# Side-chain swaps in a minibinder against FapR

FapR is a transcription factor that regulates fatty acid and phospholipid synthesis in Bacillota. The site on it combines an exposed β-strand edge with an adjacent helix and nearby loops. All structures and binding effects described here were computed, not measured, and may be mistaken.

Target sequence, possibly a single domain of the protein: MRLSKRERQKKLQLALEHEPFLTDEEMARRYGVSIQTIRLDRMELGIPELRGRIKHMAEKNFDHVRSLYPEEVIGQVTELKLDHSAVSELEIREEHVFARHQIARGHHLFAQANSLAVAVVDAELVLTATASIRFVRPVKLGEKCVAKAKVTQVSPSRTQVDVQTYVMDETVFQGIFDVYRSKEDQ

Starting binder, 63 residues: RVRIVIEVRRDTPDSWSAHITVYYGDDDDDDDDDDAQRYFWLAIVRAFEEPPEGFFTLVLEAR

Co-folded model of the target and the binder:
């Protein structure tokens, strides 16, 4: 029985989860289609060529953010060691500032720091319990905020994270975040 | 249910500080748990968008 395009693509995606090193030729044989059809399927599904999949598999063994979807992280995470430390960068652009004085609205700085404190925790569900913060000075359009998170305490239900945000060598924001770890699957 | 308490104070003309406490209810109310993050963000924007003129406390409670 010949599979529809939708059914074939679903099976192909599932197959690559279990057998990530299947070649296009092997997949073409398995599903009874041409190699070009498999290539088009991969392109539509956003699945890289074999060399890219090998690189991706090697990268899966490094730390990555578990507690947030990528779009929920404010700024770009540049370093991550789960339950230890993390760094993110946020360049202050026109959408972050008051047009009148070109000073960053404070909630963007908090969001960078808070999302980084959540991101550094090695758990799938992390909730902010408390935060003690200080906005040290105004940040202006064009400045790049480098937030550095350091886990200072870990307990079964709580993690404390210290975040210091810098523009070049100057501290602009400080925060101590206490976060909950929620139970996985429970 | 979520309750968010934010205490804000101005420290100097150019600096200010805050303490945030989030209370997650002990009663299981499953019909609004997806809103807790939205209410948290709303409270953060309201409290921190502009520098404070002095001391204030913001309380936001979601149902």

In the starting model, the binder's second strand ran alongside the target's edge strand, with binder W16, A18, I20 and V22 making backbone hydrogen bonds to target F135, I133, A131 and A129, respectively. The binder's helix laid F40, W41, I44, V45 and F48 against the target helix around H107 and F110. Every swap below was made in the binder and compared with the baseline, the best design up to that point.

## Step 1: S15→F + S17→D

Predicted binding was far weaker. Loop residue S15 had touched target V136, and strand residue S17 had rested against target R134. The variant could not be placed on FapR with confidence, so its contacts were unknown. An aspartate near an arginine looks attractive, but aspartate is a poor strand former, and phenylalanine may have been too bulky for the loop. Either could have been responsible.

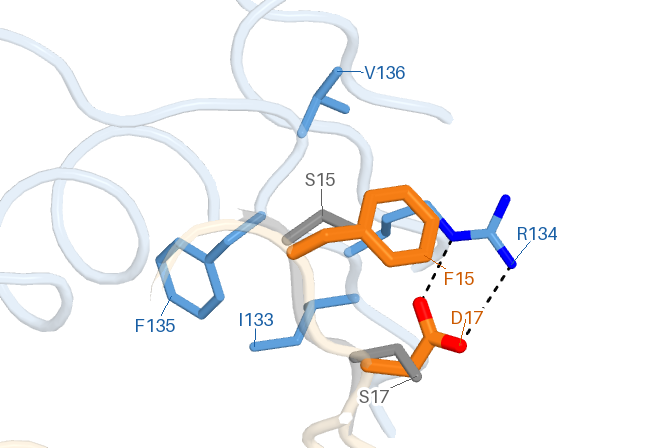
S15→F + S17→D near target R134, F135 and V136, with old side chains in gray, new ones in orange and target residues in blue. Each close-up shows one of several predicted models, with close polar atoms joined by dashes; some don't hold up in repeat predictions, and the text doesn't count them.

## Step 2: H19→R + F48→H

This pair was computed to be strongly unfavorable. H19, on the strand, had hydrogen-bonded to target S132 and the backbone of A131. F48, near the end of the helix, had nestled among target H107, F110, I133 and F135. No reliable complex emerged. Histidine is plausibly too polar for that largely hydrophobic pocket, although arginine may also have failed to reproduce the bonds of H19.

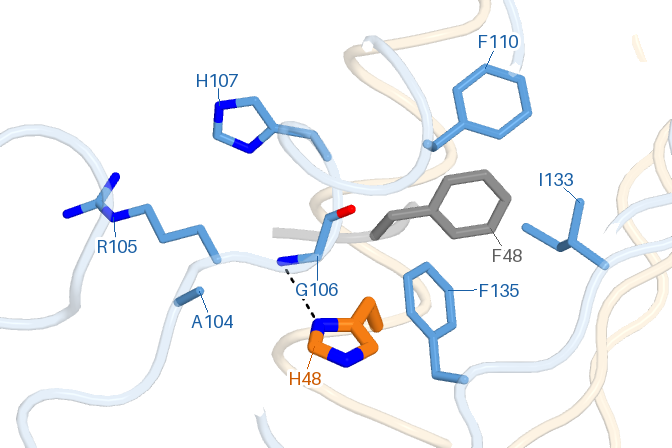
F48→H among target H107, F110, I133 and F135.

## Step 3: W16→R + H19→F

The variant was expected to be a much weaker binder. R16 kept the backbone bond and contact that W16 had made with target F135, but put a charge where an aromatic ring had been. F19 lay against target T130, A131 and S132 without the hydrogen bonds of histidine. Binder F48 also lost its backbone bonds to target G106 and H107, and S17 left target R134. The added nonpolar contact apparently could not make up for these changes.

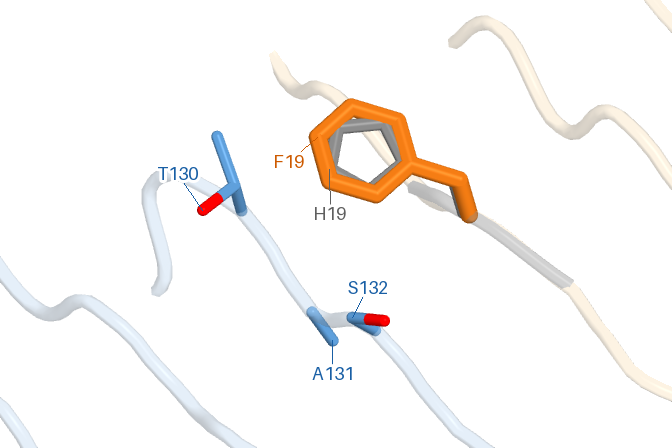
H19→F beside target T130, A131 and S132.

## Step 4: V22→F + V45→Y

By the score, this design was far inferior. On the strand, F22 kept the backbone bond to target A129 and added packing against T128 and A129. On the helix, Y45 kept valine's contact with target H107 and hydrogen-bonded to R105. However, binder H19 lost its bond to target A131, F40 left target T128, and F48 lost its bond to target G106. The larger rings may have won their new contacts by displacing established ones.

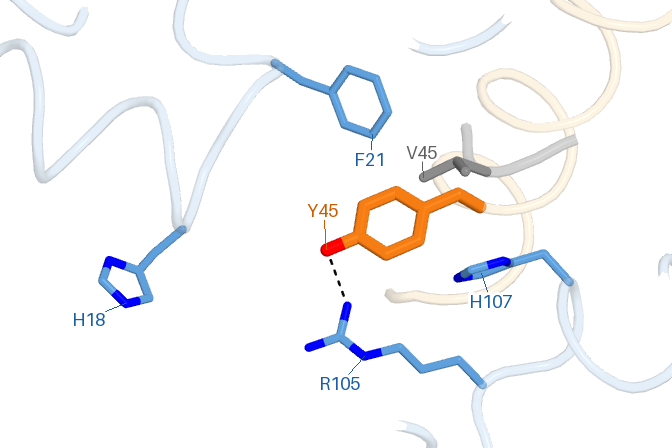
V45→Y near target R105 and H107, with the old binder laid onto the new pose.

## Step 5: D14→E + A18→L

These swaps were predicted to be severely damaging, and the binding mode became uncertain. Loop residue D14 had touched target P138, while A18 had paired with and packed against target I133. Glutamate preserves the charge at 14, so a reasonable suspicion is that leucine crowded the space between the paired strands, though neither swap was tested alone.

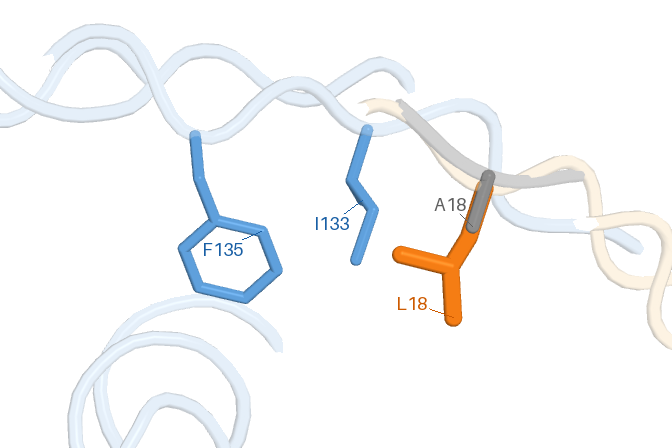
A18→L next to target I133 and F135.

## Step 6: T21→L + Y24→L

Predicted binding fell sharply, and no dependable pose was found. T21 had only grazed target A129 and T130. Y24, farther along the strand, had packed against target L127 and Y180 and hydrogen-bonded to the backbone of T128. Leucine offers neither a broad ring nor a polar group, which may have left this end of the strand poorly anchored.

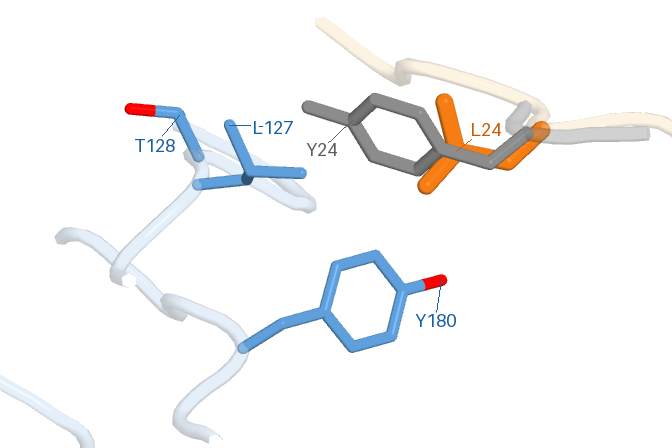
Y24→L near target L127, T128 and Y180.

## Step 7: W41→S + E50→W

The result was computed to be unfavorable. Helix residue W41 had covered target H107 and A111, whereas serine made no lasting contact. In the following loop, W50 touched target F98, as glutamate already had. Binder E49 lost both its contact with target F98 and its backbone bond to G106. A tryptophan at the rim seemingly did not replace the one removed from the helix face.

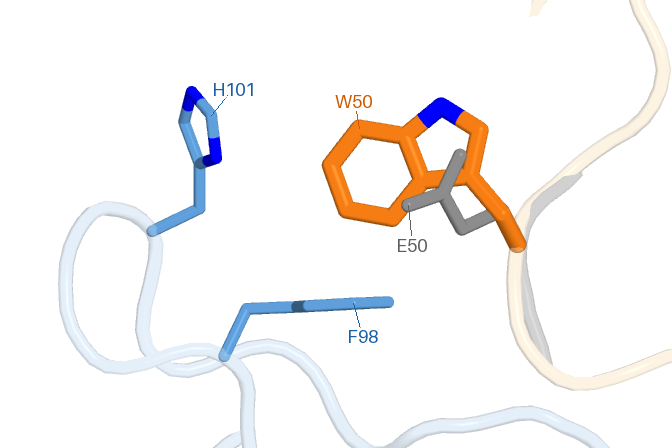
E50→W near target F98 and H101.

## Step 8: W16→I + F40→H

This design was expected to bind far more weakly. W16 had lain against target F135, and helix residue F40 against target F110, N114 and T128. With no trustworthy model of the new complex, the cause remained open. One swap shrank a hydrophobic side chain and the other made one polar, so both could have eroded the packing.

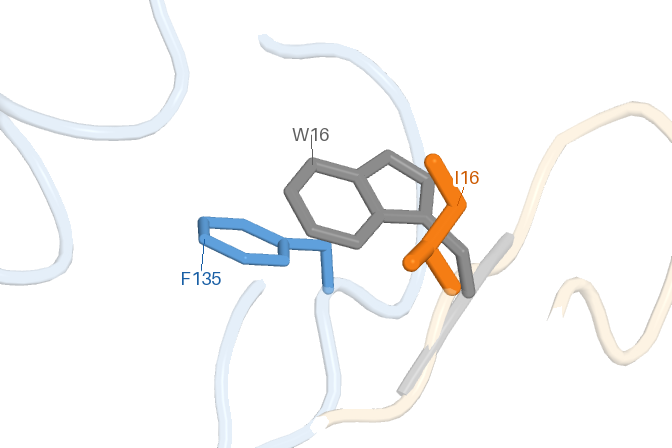
W16→I beside target F135.

## Step 9: D11→L + D14→L

The two loop swaps were predicted to be highly damaging. L11 packed against target R134, which D11 had hardly reached, and L14 kept the contact with target P138. Binder E49 gained a salt bridge to target R105 but left F98, W41 moved from target H107 to F110, and F48 lost its backbone bond to H107. These shifts did not clearly explain so large a drop. The aspartates may have supported the loop's shape or complemented nearby target arginines.

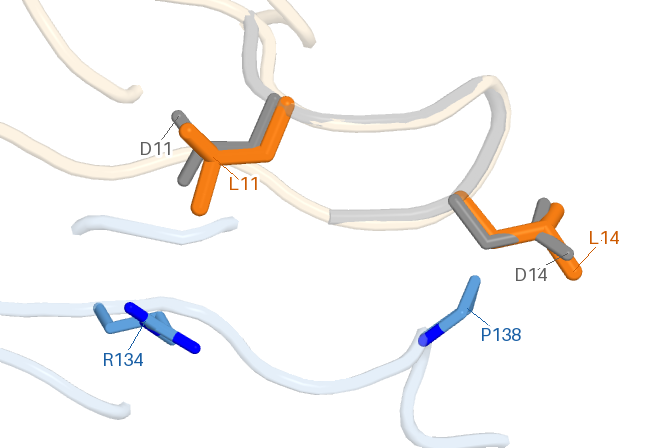
D11→L + D14→L near target R134 and P138.

## Step 10: R1→G + F48→L

Predicted binding was stronger, and this design became the baseline. Neither residue at position 1 made steady contact with FapR. L48 preserved the backbone bonds to target G106 and H107 and the packing against H107, F110, I133 and F135, while binder W41 shifted from target H107 to F110. The contacts gave no clear reason for the gain. Leucine, nonpolar unlike the histidine of step 2 and smaller than phenylalanine, may have fitted the pocket more easily, but a contribution from G1 could not be excluded.

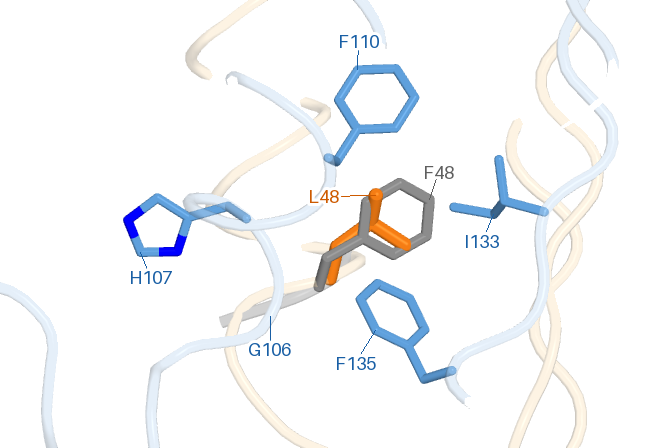
F48→L among target G106, H107, F110, I133 and F135.

## Step 11: I20→A + Q37→V

The pair was far inferior to the new baseline by the score, and its placement on FapR was unresolved. I20 had reached from the strand to target F110, A131 and I133, bridging the target's helix and edge strand. Helix residue Q37 had made no persistent contact. Alanine probably left a cavity at the center of the interface, although valine could also have destabilized the binder's helix.

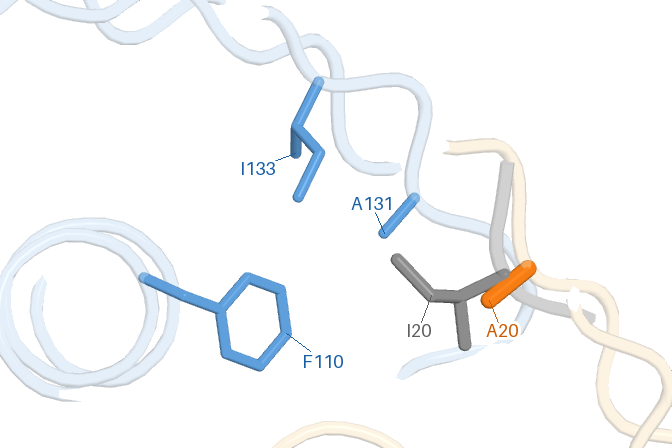
I20→A facing target F110, A131 and I133.

## Step 12: W16→V + I20→V

These swaps were computed to be very unfavorable. V16 still paired with and touched target F135. V20 kept its backbone bond to target A131 but lost the packing against F110, A131 and I133. Binder L48 lost its bonds to target G106 and H107, and S17 left target R134, although E49 gained a salt bridge to target R105. Valine suits strands, but here it seemed too short to maintain the packing.

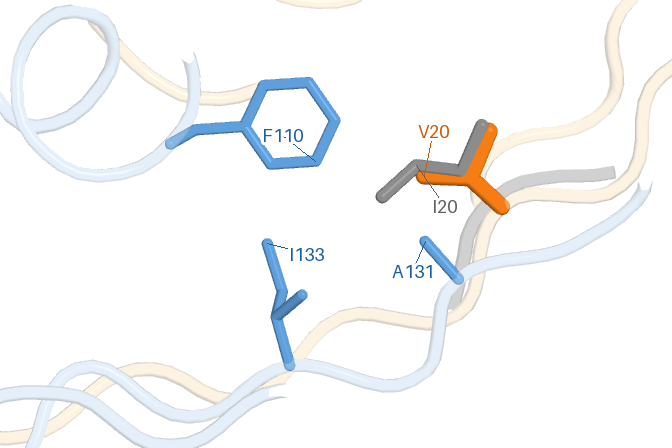
I20→V facing target F110, A131 and I133.

## Step 13: D33→I + E49→S

The design was expected to be a stronger binder and became the baseline, carrying G1 and L48 forward. D33 had made no steady contact, whereas I33 extended the helix's hydrophobic face onto target L125 and L127. S49 kept the backbone bond to target G106 but gave up glutamate's packing against F98, R105 and H107. Binder S15 exchanged its contact with target V136 for a bond to the backbone of F135, and L48 no longer touched F135. Covering the target's leucines was a plausible source of the gain, though the swaps were never separated.

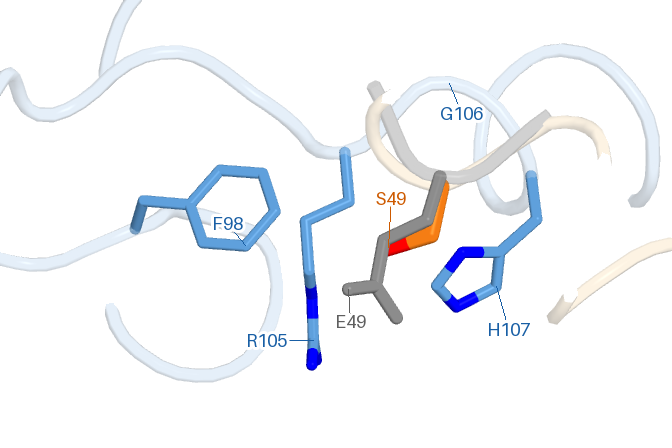
E49→S near target F98, R105, G106 and H107.

## Step 14: S17→E + Y24→W

This combination was predicted to be tolerated, scoring about the same, and was not adopted. E17 rested against target R134 as serine had, without forming a salt bridge. W24 retained the contact with target L127 and the bond to the T128 backbone, but not the contact with Y180. Binder I20 lost touch with target F110, and I33 with target L127. A large aromatic able to hydrogen-bond apparently sufficed at 24.

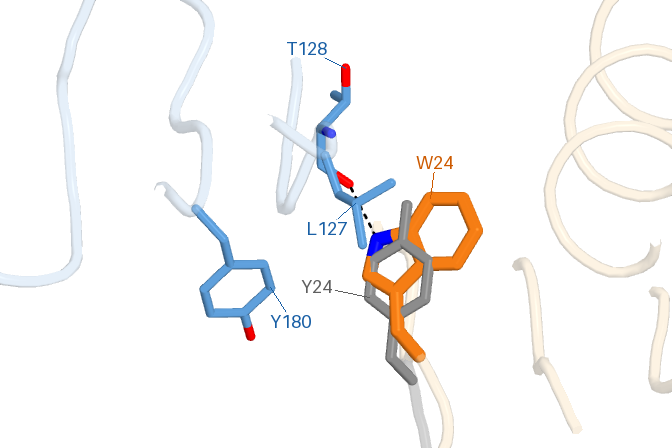
Y24→W near target L127, T128 and Y180.

## Step 15: I44→L + V45→L

Predicted binding was much weaker after these helix swaps. L44 still touched target F110 but lost isoleucine's contact with H107, while L45 stayed against H107. Binder S15 reverted from its bond with target F135 to touching V136. New contacts, including a salt bridge from binder D11 to target R134, did not compensate. The contacts only partly explained the drop, and the shape of the β-branched side chains may have mattered.

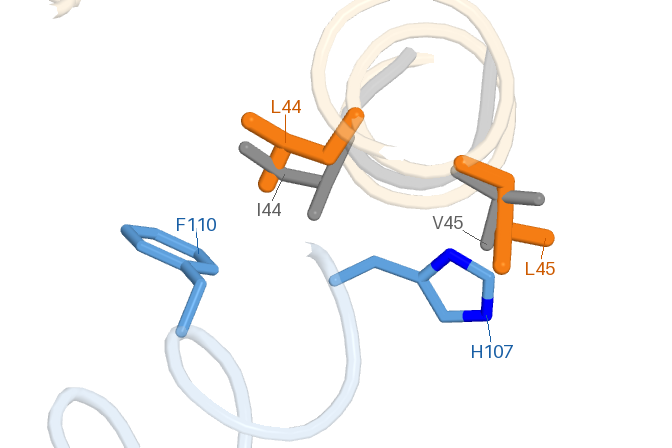
I44→L + V45→L against target H107 and F110.

## Step 16: I20→A + Y24→V

The variant was computed to be strongly unfavorable. A20 retained only the backbone bond to target A131, and V24 lost all of tyrosine's contacts. Binder Q37 gained a bond to the backbone of target V126, while L48 lost its bond to target H107. As in earlier steps, shortening these strand side chains probably removed support that backbone pairing could not replace.

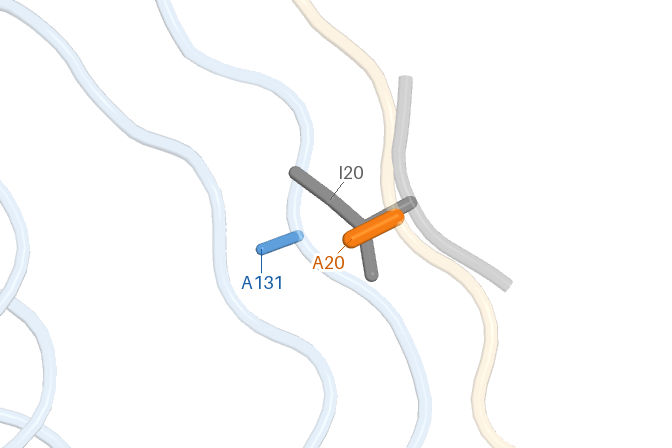
I20→A beside target A131, with the old binder laid onto the new pose.

## The resulting design

The best design came from step 13 and carried R1→G + D33→I + F48→L + E49→S. Its predicted binding was far stronger than the starting binder's, and its interface was modelled with confidence.

Final sequence: GVRIVIEVRRDTPDSWSAHITVYYGDDDDDDDIDDAQRYFWLAIVRALSEPPEGFFTLVLEAR

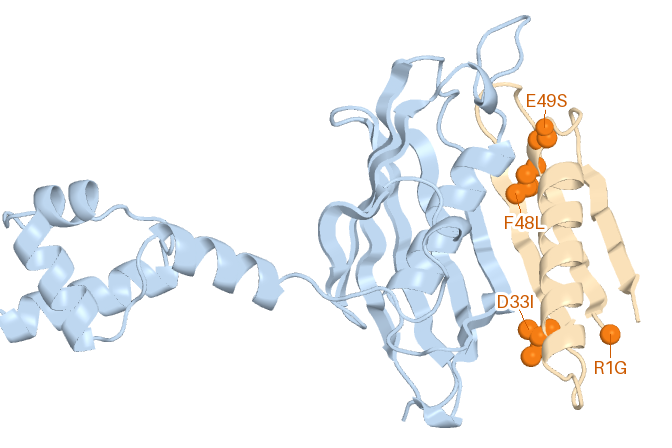
The whole final complex, with FapR in pale blue, the binder in pale orange and side chains that differ from the start as orange spheres.

## What FapR wants from a binder

Because swaps came in pairs, preferences at single positions remain inferences. The predictions favored a binder strand paired with target A129 through F135, carrying tryptophan at 16, a small residue at 18, a hydrogen-bonding histidine at 19, isoleucine at 20, valine at 22 and tyrosine or tryptophan at 24.

On the binder's helix, they favored aromatic F40 and W41 and β-branched I44 and V45 against the target helix around H107 and F110. Leucine suited the pocket at 48, and isoleucine at 33 covered target L125 and L127. Serine was enough at 49, where the backbone supplied the bond to target G106.

The predictions argued against shrinking binder positions 16, 20 or 24, putting polar residues at 40, 41 or 48, adding bulk at 18, 22 or 45, and making the loop aspartates at 11 and 14 hydrophobic. New contacts were a poor guide on their own, since several designs gained them and were still predicted to bind much more weakly.